# Tuning an antibody against a bacterial Tudor domain protein

Target, a bacterial hypervirulence associated Tudor domain-containing protein: MTDYPHGTRVEWNWANGTGTGKVQRKFTERVTRTISGSEITRNADQDNPAYLIEQEDGDEVLKSASELRRASDSGS

Starting antibody Fv: VH: QVQLQESGAEVMKPGASVKISCKATGYTFTSYPIEWMKQRPGGGLEYIGEIIPLSGTSYYNEKFKGKATFTADTSSNTAYMQLSSLTSEDSAVYYCARYRQGLNYWGQGTTLTVSS VL: DIELTQSPATLSVTPGDSVSLSCRASQSIYSFLHWYQQKSHEPPRLLIKYASTLQSGIPSRFSGSGSGTDFTLSINSVETEDFGMYFCGQTNGSTITFGGGTKLEIK

Here is the predicted structure of the unmutated complex.
Amino acid sequence: MTDYPHGTRVEWNWANGTGTGKVQRKFTERVTRTISGSEITRNADQDNPAYLIEQEDGDEVLKSASELRRASDSGS
Amino acid sequence: QVQLQESGAEVMKPGASVKISCKATGYTFTSYPIEWMKQRPGGGLEYIGEIIPLSGTSYYNEKFKGKATFTADTSSNTAYMQLSSLTSEDSAVYYCARYRQGLNYWGQGTTLTVSS
Amino acid sequence: DIELTQSPATLSVTPGDSVSLSCRASQSIYSFLHWYQQKSHEPPRLLIKYASTLQSGIPSRFSGSGSGTDFTLSINSVETEDFGMYFCGQTNGSTITFGGGTKLEIK
């Protein structure tokens, strides 16, 4: 299980491309956040935590660890 | 400026209930959770939980389930915490705060005294 | 819950001294640790976020270090306004937890 410390650059699949951002907060229980006016929920636990991630534009996303991978500096 | 303004000090009898308010100004109230903390005499801080203002969805620290109940009123940008079945163990200062990269803005605190 | 243990409980110093305050986690919290200052009759104030990042508006004599389980807050040349309580708090999990605090007092 890969852990994502604060500031770790992570990426996820998004439409026809890749989203990227830096990890800001970890959750180990069901969590809901308002993201761009919509409520997003993840059923986090110790084995598959959820992370709040800040993108370069300052926007946040909420993703489970299973949806993430470490990003390279040059992108994938 | 981000500000969180809490309601004033309360003196209550055991067995009563109290409702503490936290009015947010200077940011979009519905964009961030409101976090709640308890600080007893002697200084220890405890996390009570949080509320998502847009929907009222709440997370509670297990220790406070049944004791604390969160609500929010988006028309007045105010979050509320109700404490029920008060005992002397509930005497404390209660804070609301906003989390963004740490608990970066705190209310001024509400002192609750429970005495017979 | 993740326990945070702060030491010492009280630290008595003279203005101008440099000091270090310790916070230890019961399990790895990576860098999800924040430091707060609380002066008498005031709410806590965020000093250091994510172990080592200075919060905007905080004097540069404050610094933080550490990761995993062992964390340190350092104050270089303590000033009279620095006396008060210092707490660490962690966000490596859904329940936030705090250390018991270190009181920084004048000798």

The site centres on the target's V23–T34 stretch, two strand segments joined by a loop. It also takes in the D3–H6 loop and the acidic strand residues E39, E54 and E60. Antibody residues are marked HC (heavy chain) or LC (light chain), numbered sequentially along each chain, and unmarked residues belong to the target.

All structures and outcomes here are computed predictions, with no experimental check. Each trial is built on and compared with the reference, the best design so far.

## The side chains around Q24 and R25

Trial 1 combines HC Y99L with LC F32G and ranks far lower than the starting design. In the reference, HC Y99 rests against R25, while LC F32 spreads across P5, H6 and V23–K26. The variant cannot be placed reliably on the target. Glycine removes a broad contact surface and leucine replaces a flat ring, so either could be responsible.

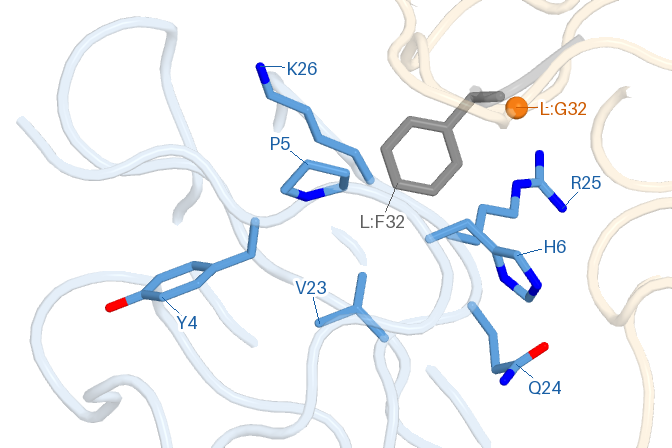
LC F32G, overlaid on the reference pose beside P5, H6 and V23–K26, with the old side chain gray, the new one orange and target residues blue. Dashes in these pictures mark polar contacts in a single prediction; the text goes by what most predictions agree on, which may be fewer bonds.

Trial 2, LC I96Y alone, scores far below the reference. The isoleucine only grazes R25, yet with tyrosine the binding mode becomes uncertain. That faint contact explains little, though a larger ring may crowd the space around R25.

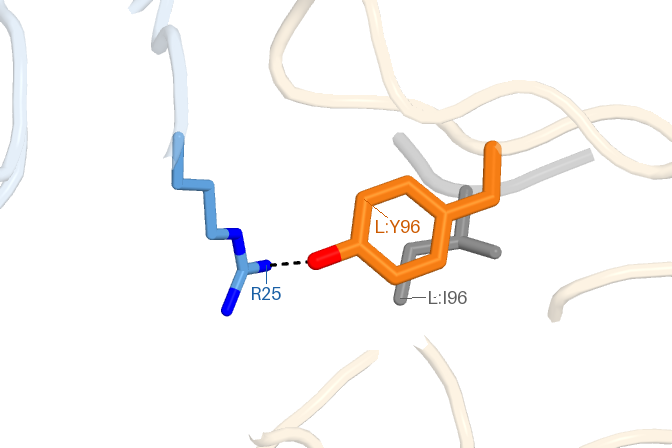
LC I96Y beside target R25.

With HC Y99Q and LC Y30N, trial 3 ranks much lower. Besides the HC Y99 ring against R25, it gives up LC Y30, which hydrogen-bonds to D3 and lies against D3 and P5. No dependable pose emerges. Amides can still form hydrogen bonds, but probably cover these surfaces poorly.

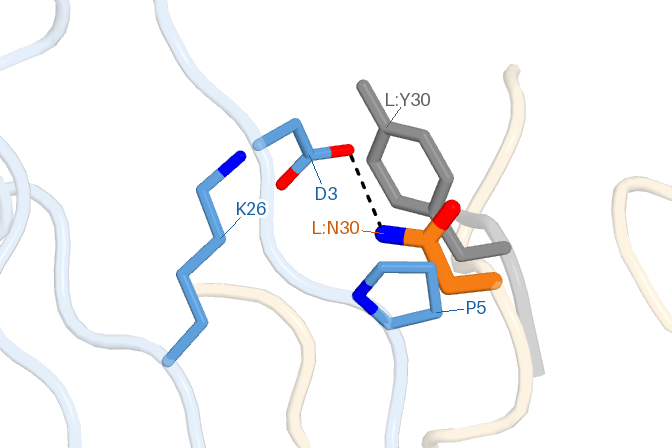
LC Y30N with target D3, P5 and K26.

Trial 4 pairs LC F32N with LC Y50H and scores well below the reference, leaving the pose unresolved. LC Y50 normally leans on H6 and Q24 and hydrogen-bonds to Q24, including its backbone. Shrinking both it and LC F32 plausibly strips too much from the patch they share.

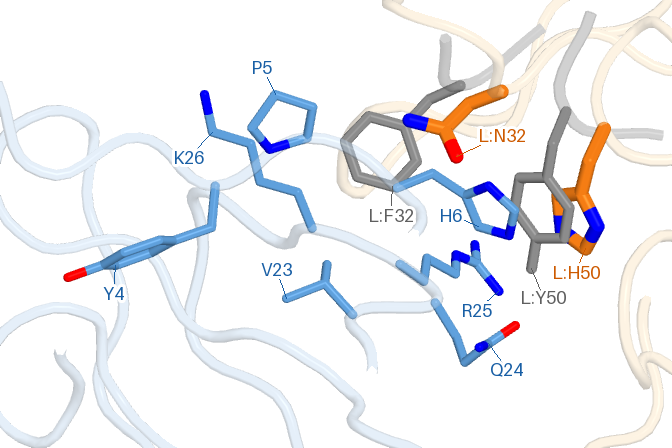
LC F32N and LC Y50H near target P5, H6 and V23–K26.

## CDR-H2 and the light-chain loops

Trial 5 makes the swap HC I52V and ranks higher. Valine keeps the contact with T32 while shedding one carbon. Nearby, HC S55 now nestles against E39, and HC Y59 gains a hydrogen bond to E29. The smaller side chain may let the loop settle more snugly. This design becomes the reference.

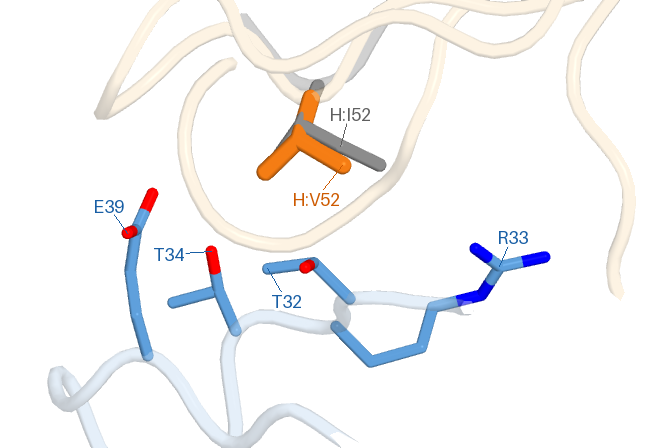
HC I52V beside target T32, R33, T34 and E39.

HC E50T and LC Y30P together put trial 6 far below the new reference, with no trustworthy pose. In that reference, HC E50 forms salt bridges with R25 and R33, which a short, neutral threonine cannot do. Proline removes the ring and hydroxyl facing D3 and P5, and also constrains the backbone. The trial cannot separate these effects.

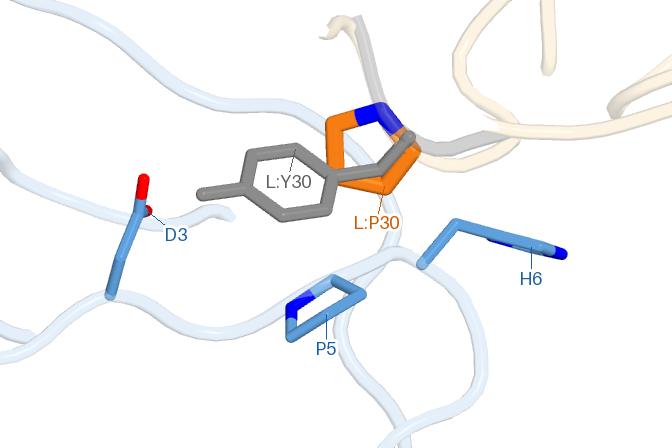
LC Y30P, overlaid on the reference pose near target D3, P5 and H6.

Trial 7, LC T91V, scores about level with the reference. The threonine shares a backbone hydrogen bond with K26, whereas the similarly shaped valine instead rests against R25. Elsewhere, HC S55 loses its close fit against E39. The changes appear to balance, and threonine stays.

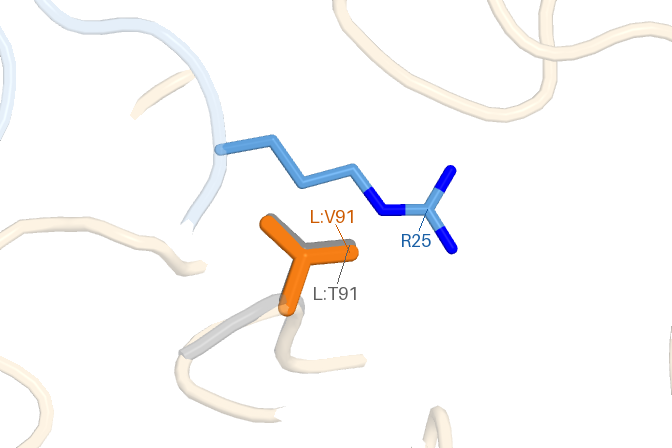
LC T91V next to target R25.

LC Y50Q ranks lower in trial 8. Glutamine hydrogen-bonds to H6 and Q24 and still lies against H6, but it loses the tyrosine's packing against Q24 and the bond to that residue's backbone. Because this swap stands alone, it suggests that polar contacts cannot fully replace the ring's fit here.

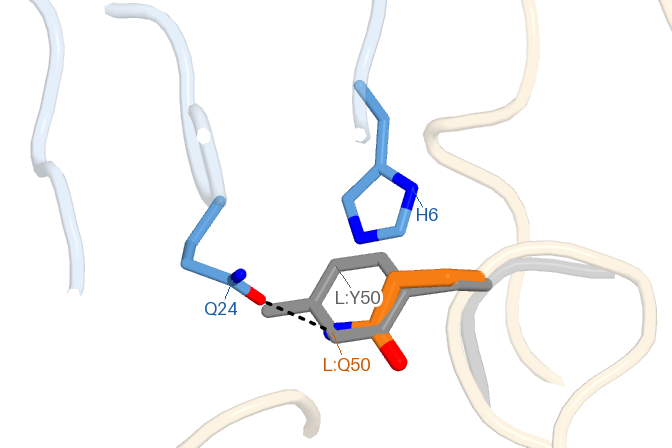
LC Y50Q with target H6 and Q24.

Trial 9 brings together LC F32L and LC I96D and scores far below the reference. Its placement on the target is unreliable. Leucine stays hydrophobic but lacks the flat face that spans P5 to K26. Aspartate might seem a good partner for R25, but a charge in a probably enclosed spot can be costly. Either swap could account for the drop.

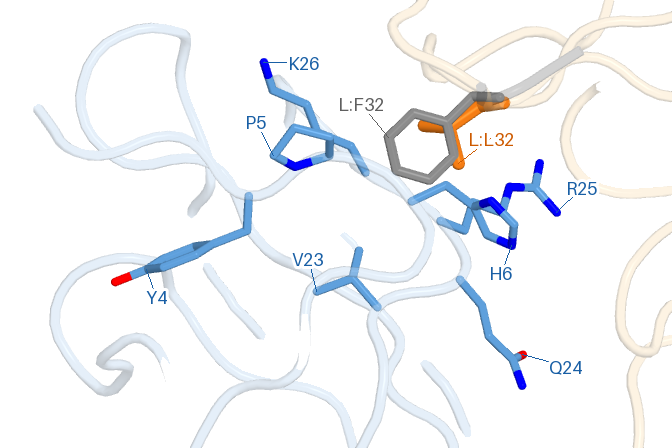
LC F32L among target Y4, P5, H6 and V23–K26.

## The charged contacts and CDR-L3

In trial 10, HC E50D with HC L54G leaves the ranking essentially unchanged. The shorter aspartate keeps the salt bridge to R33 but loses the one to R25. Glycine gives up most of the leucine's contact with E39, and HC V52 moves against E39 as HC S55 eases off. This region seems able to rearrange, but neither swap is kept.

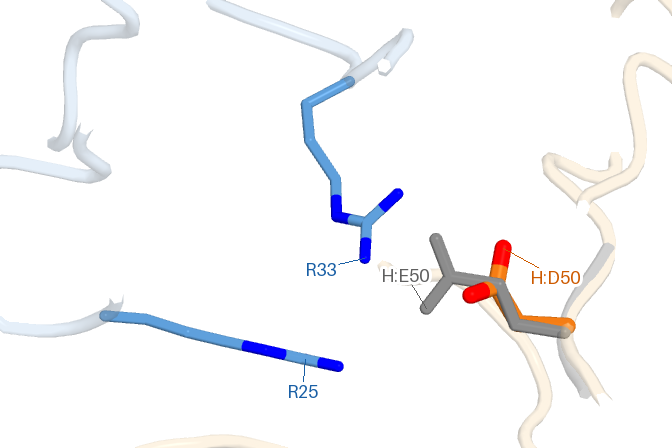
HC E50D with target R25 and R33.

Trial 11 introduces HC Y32K and HC Q101R and scores above the reference. The tyrosine has no lasting target contact, whereas lysine forms a salt bridge with E60. Arginine turns the glutamine's hydrogen bond to E54 into a salt bridge. Both put positive charge against an acidic patch, a likely source of the gain, though their shares are unknown. Both carry forward into the new reference.

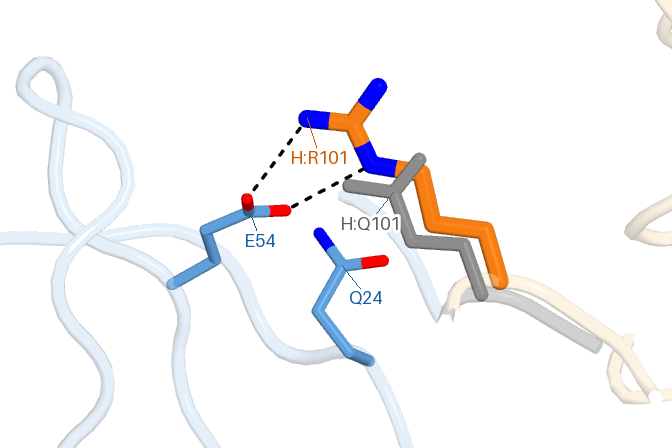
HC Q101R beside target Q24 and E54.

Trial 12, HC R101N plus LC N92T, ranks far lower and yields no convincing pose. Asparagine is too short and neutral to replace the salt bridge to E54, while LC N92 only brushes K26. Neutral glutamine at HC 101 supports a pose in earlier designs, so lost charge is probably not the whole story. Shorter reach or an altered CDR-L3 shape may contribute.

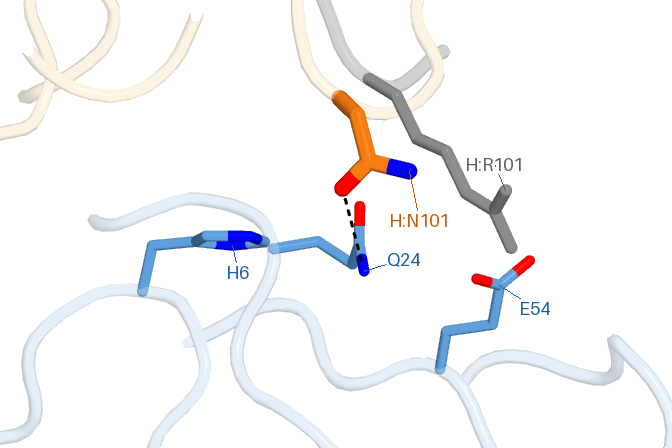
HC R101N near target H6, Q24 and E54.

HC Y99K and LC S94Q leave trial 13 far below the reference, its pose uncertain. In the reference, HC Y99 lies against R25 and hydrogen-bonds to the Q24 backbone. Lysine would put a positive charge beside that arginine. LC S94 touches E29 and hydrogen-bonds to the T28–E29 backbone, where glutamine may be too long. Neither explanation is tested separately.

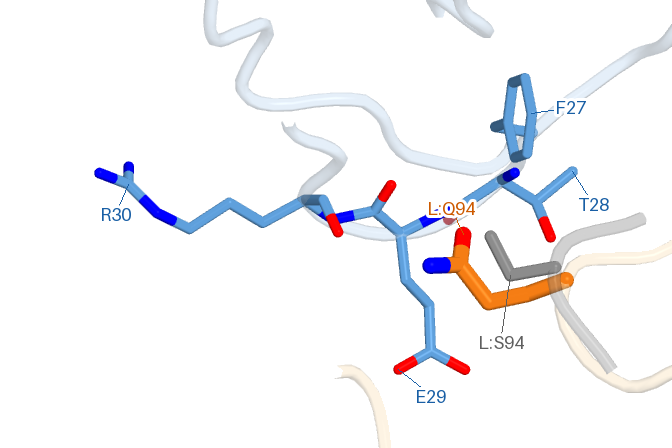
LC S94Q, overlaid on the reference pose beside target F27–R30.

Trial 14, HC E50Q alone, ranks alongside the reference. The salt bridges to R25 and R33 give way to a hydrogen bond with R33, so the charge appears dispensable, perhaps because HC E35 also pairs with R25. This shifts suspicion in trial 6 toward LC Y30P, without clearing the threonine. Glutamate is retained.

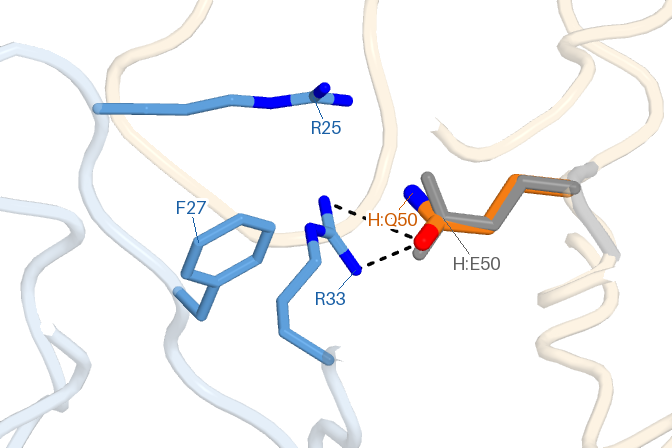
HC E50Q with target R25, F27 and R33.

With LC G93E and LC S94N, trial 15 ranks higher. LC E93 keeps the glycine's backbone hydrogen bond to K26 and shows no new side-chain contact. LC N94 keeps the contact with E29 and the bonds to the T28–E29 backbone, and adds contact with F27 and a bond to the R30 backbone. The contacts point toward the asparagine, but only the pair is tested. Both swaps are kept.

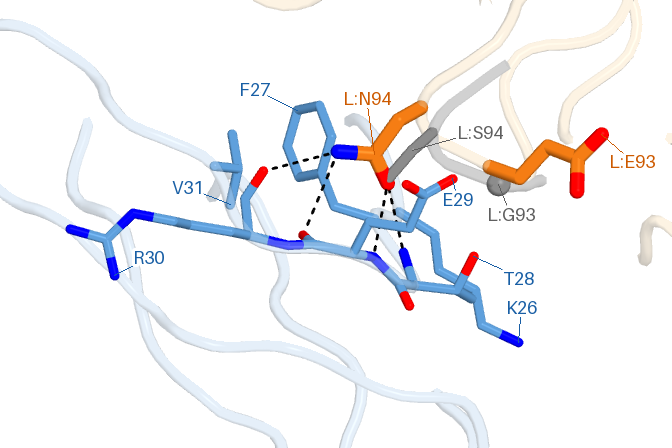
LC G93E and LC S94N along target K26–V31.

## What this target wants from a binder

The best design overall comes from trial 15. It carries HC Y32K, HC I52V, HC Q101R, LC G93E and LC S94N, scores far above the start and has a confidently predicted interface.

Its sequence: VH: QVQLQESGAEVMKPGASVKISCKATGYTFTSKPIEWMKQRPGGGLEYIGEIVPLSGTSYYNEKFKGKATFTADTSSNTAYMQLSSLTSEDSAVYYCARYRRGLNYWGQGTTLTVSS VL: DIELTQSPATLSVTPGDSVSLSCRASQSIYSFLHWYQQKSHEPPRLLIKYASTLQSGIPSRFSGSGSGTDFTLSINSVETEDFGMYFCGQTNENTITFGGGTKLEIK

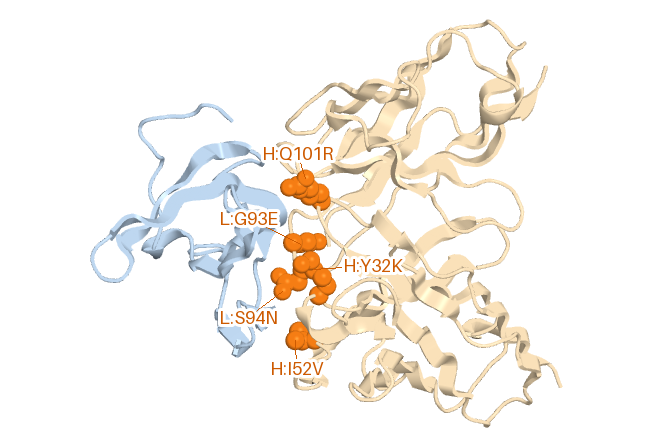
The final complex, with the target pale blue, the binder pale orange and side chains that differ from the start as orange spheres.

The predictions favor an aromatic core, with LC Y30, LC F32, LC Y50 and HC Y99 covering D3, P5, H6 and V23–K26. Every design that replaces one of these rings ranks lower, although only LC Y50 is tested alone.

Around that core, they favor long, positive side chains at HC 32, 100 and 101, facing E60 and E54. HC E35 and HC E50 meet the target's R25 and R33, though HC 50 also accepts glutamine or aspartate. A compact valine suits HC 52 against T32. In CDR-L3, the favored pairing is LC E93, bonded through its backbone to K26, with LC N94, a short polar residue that engages the T28–R30 backbone.

The predictions argue against trading the rings for smaller or more flexible residues, and against a bulky tyrosine at LC 96, where even a position with little target contact proves sensitive.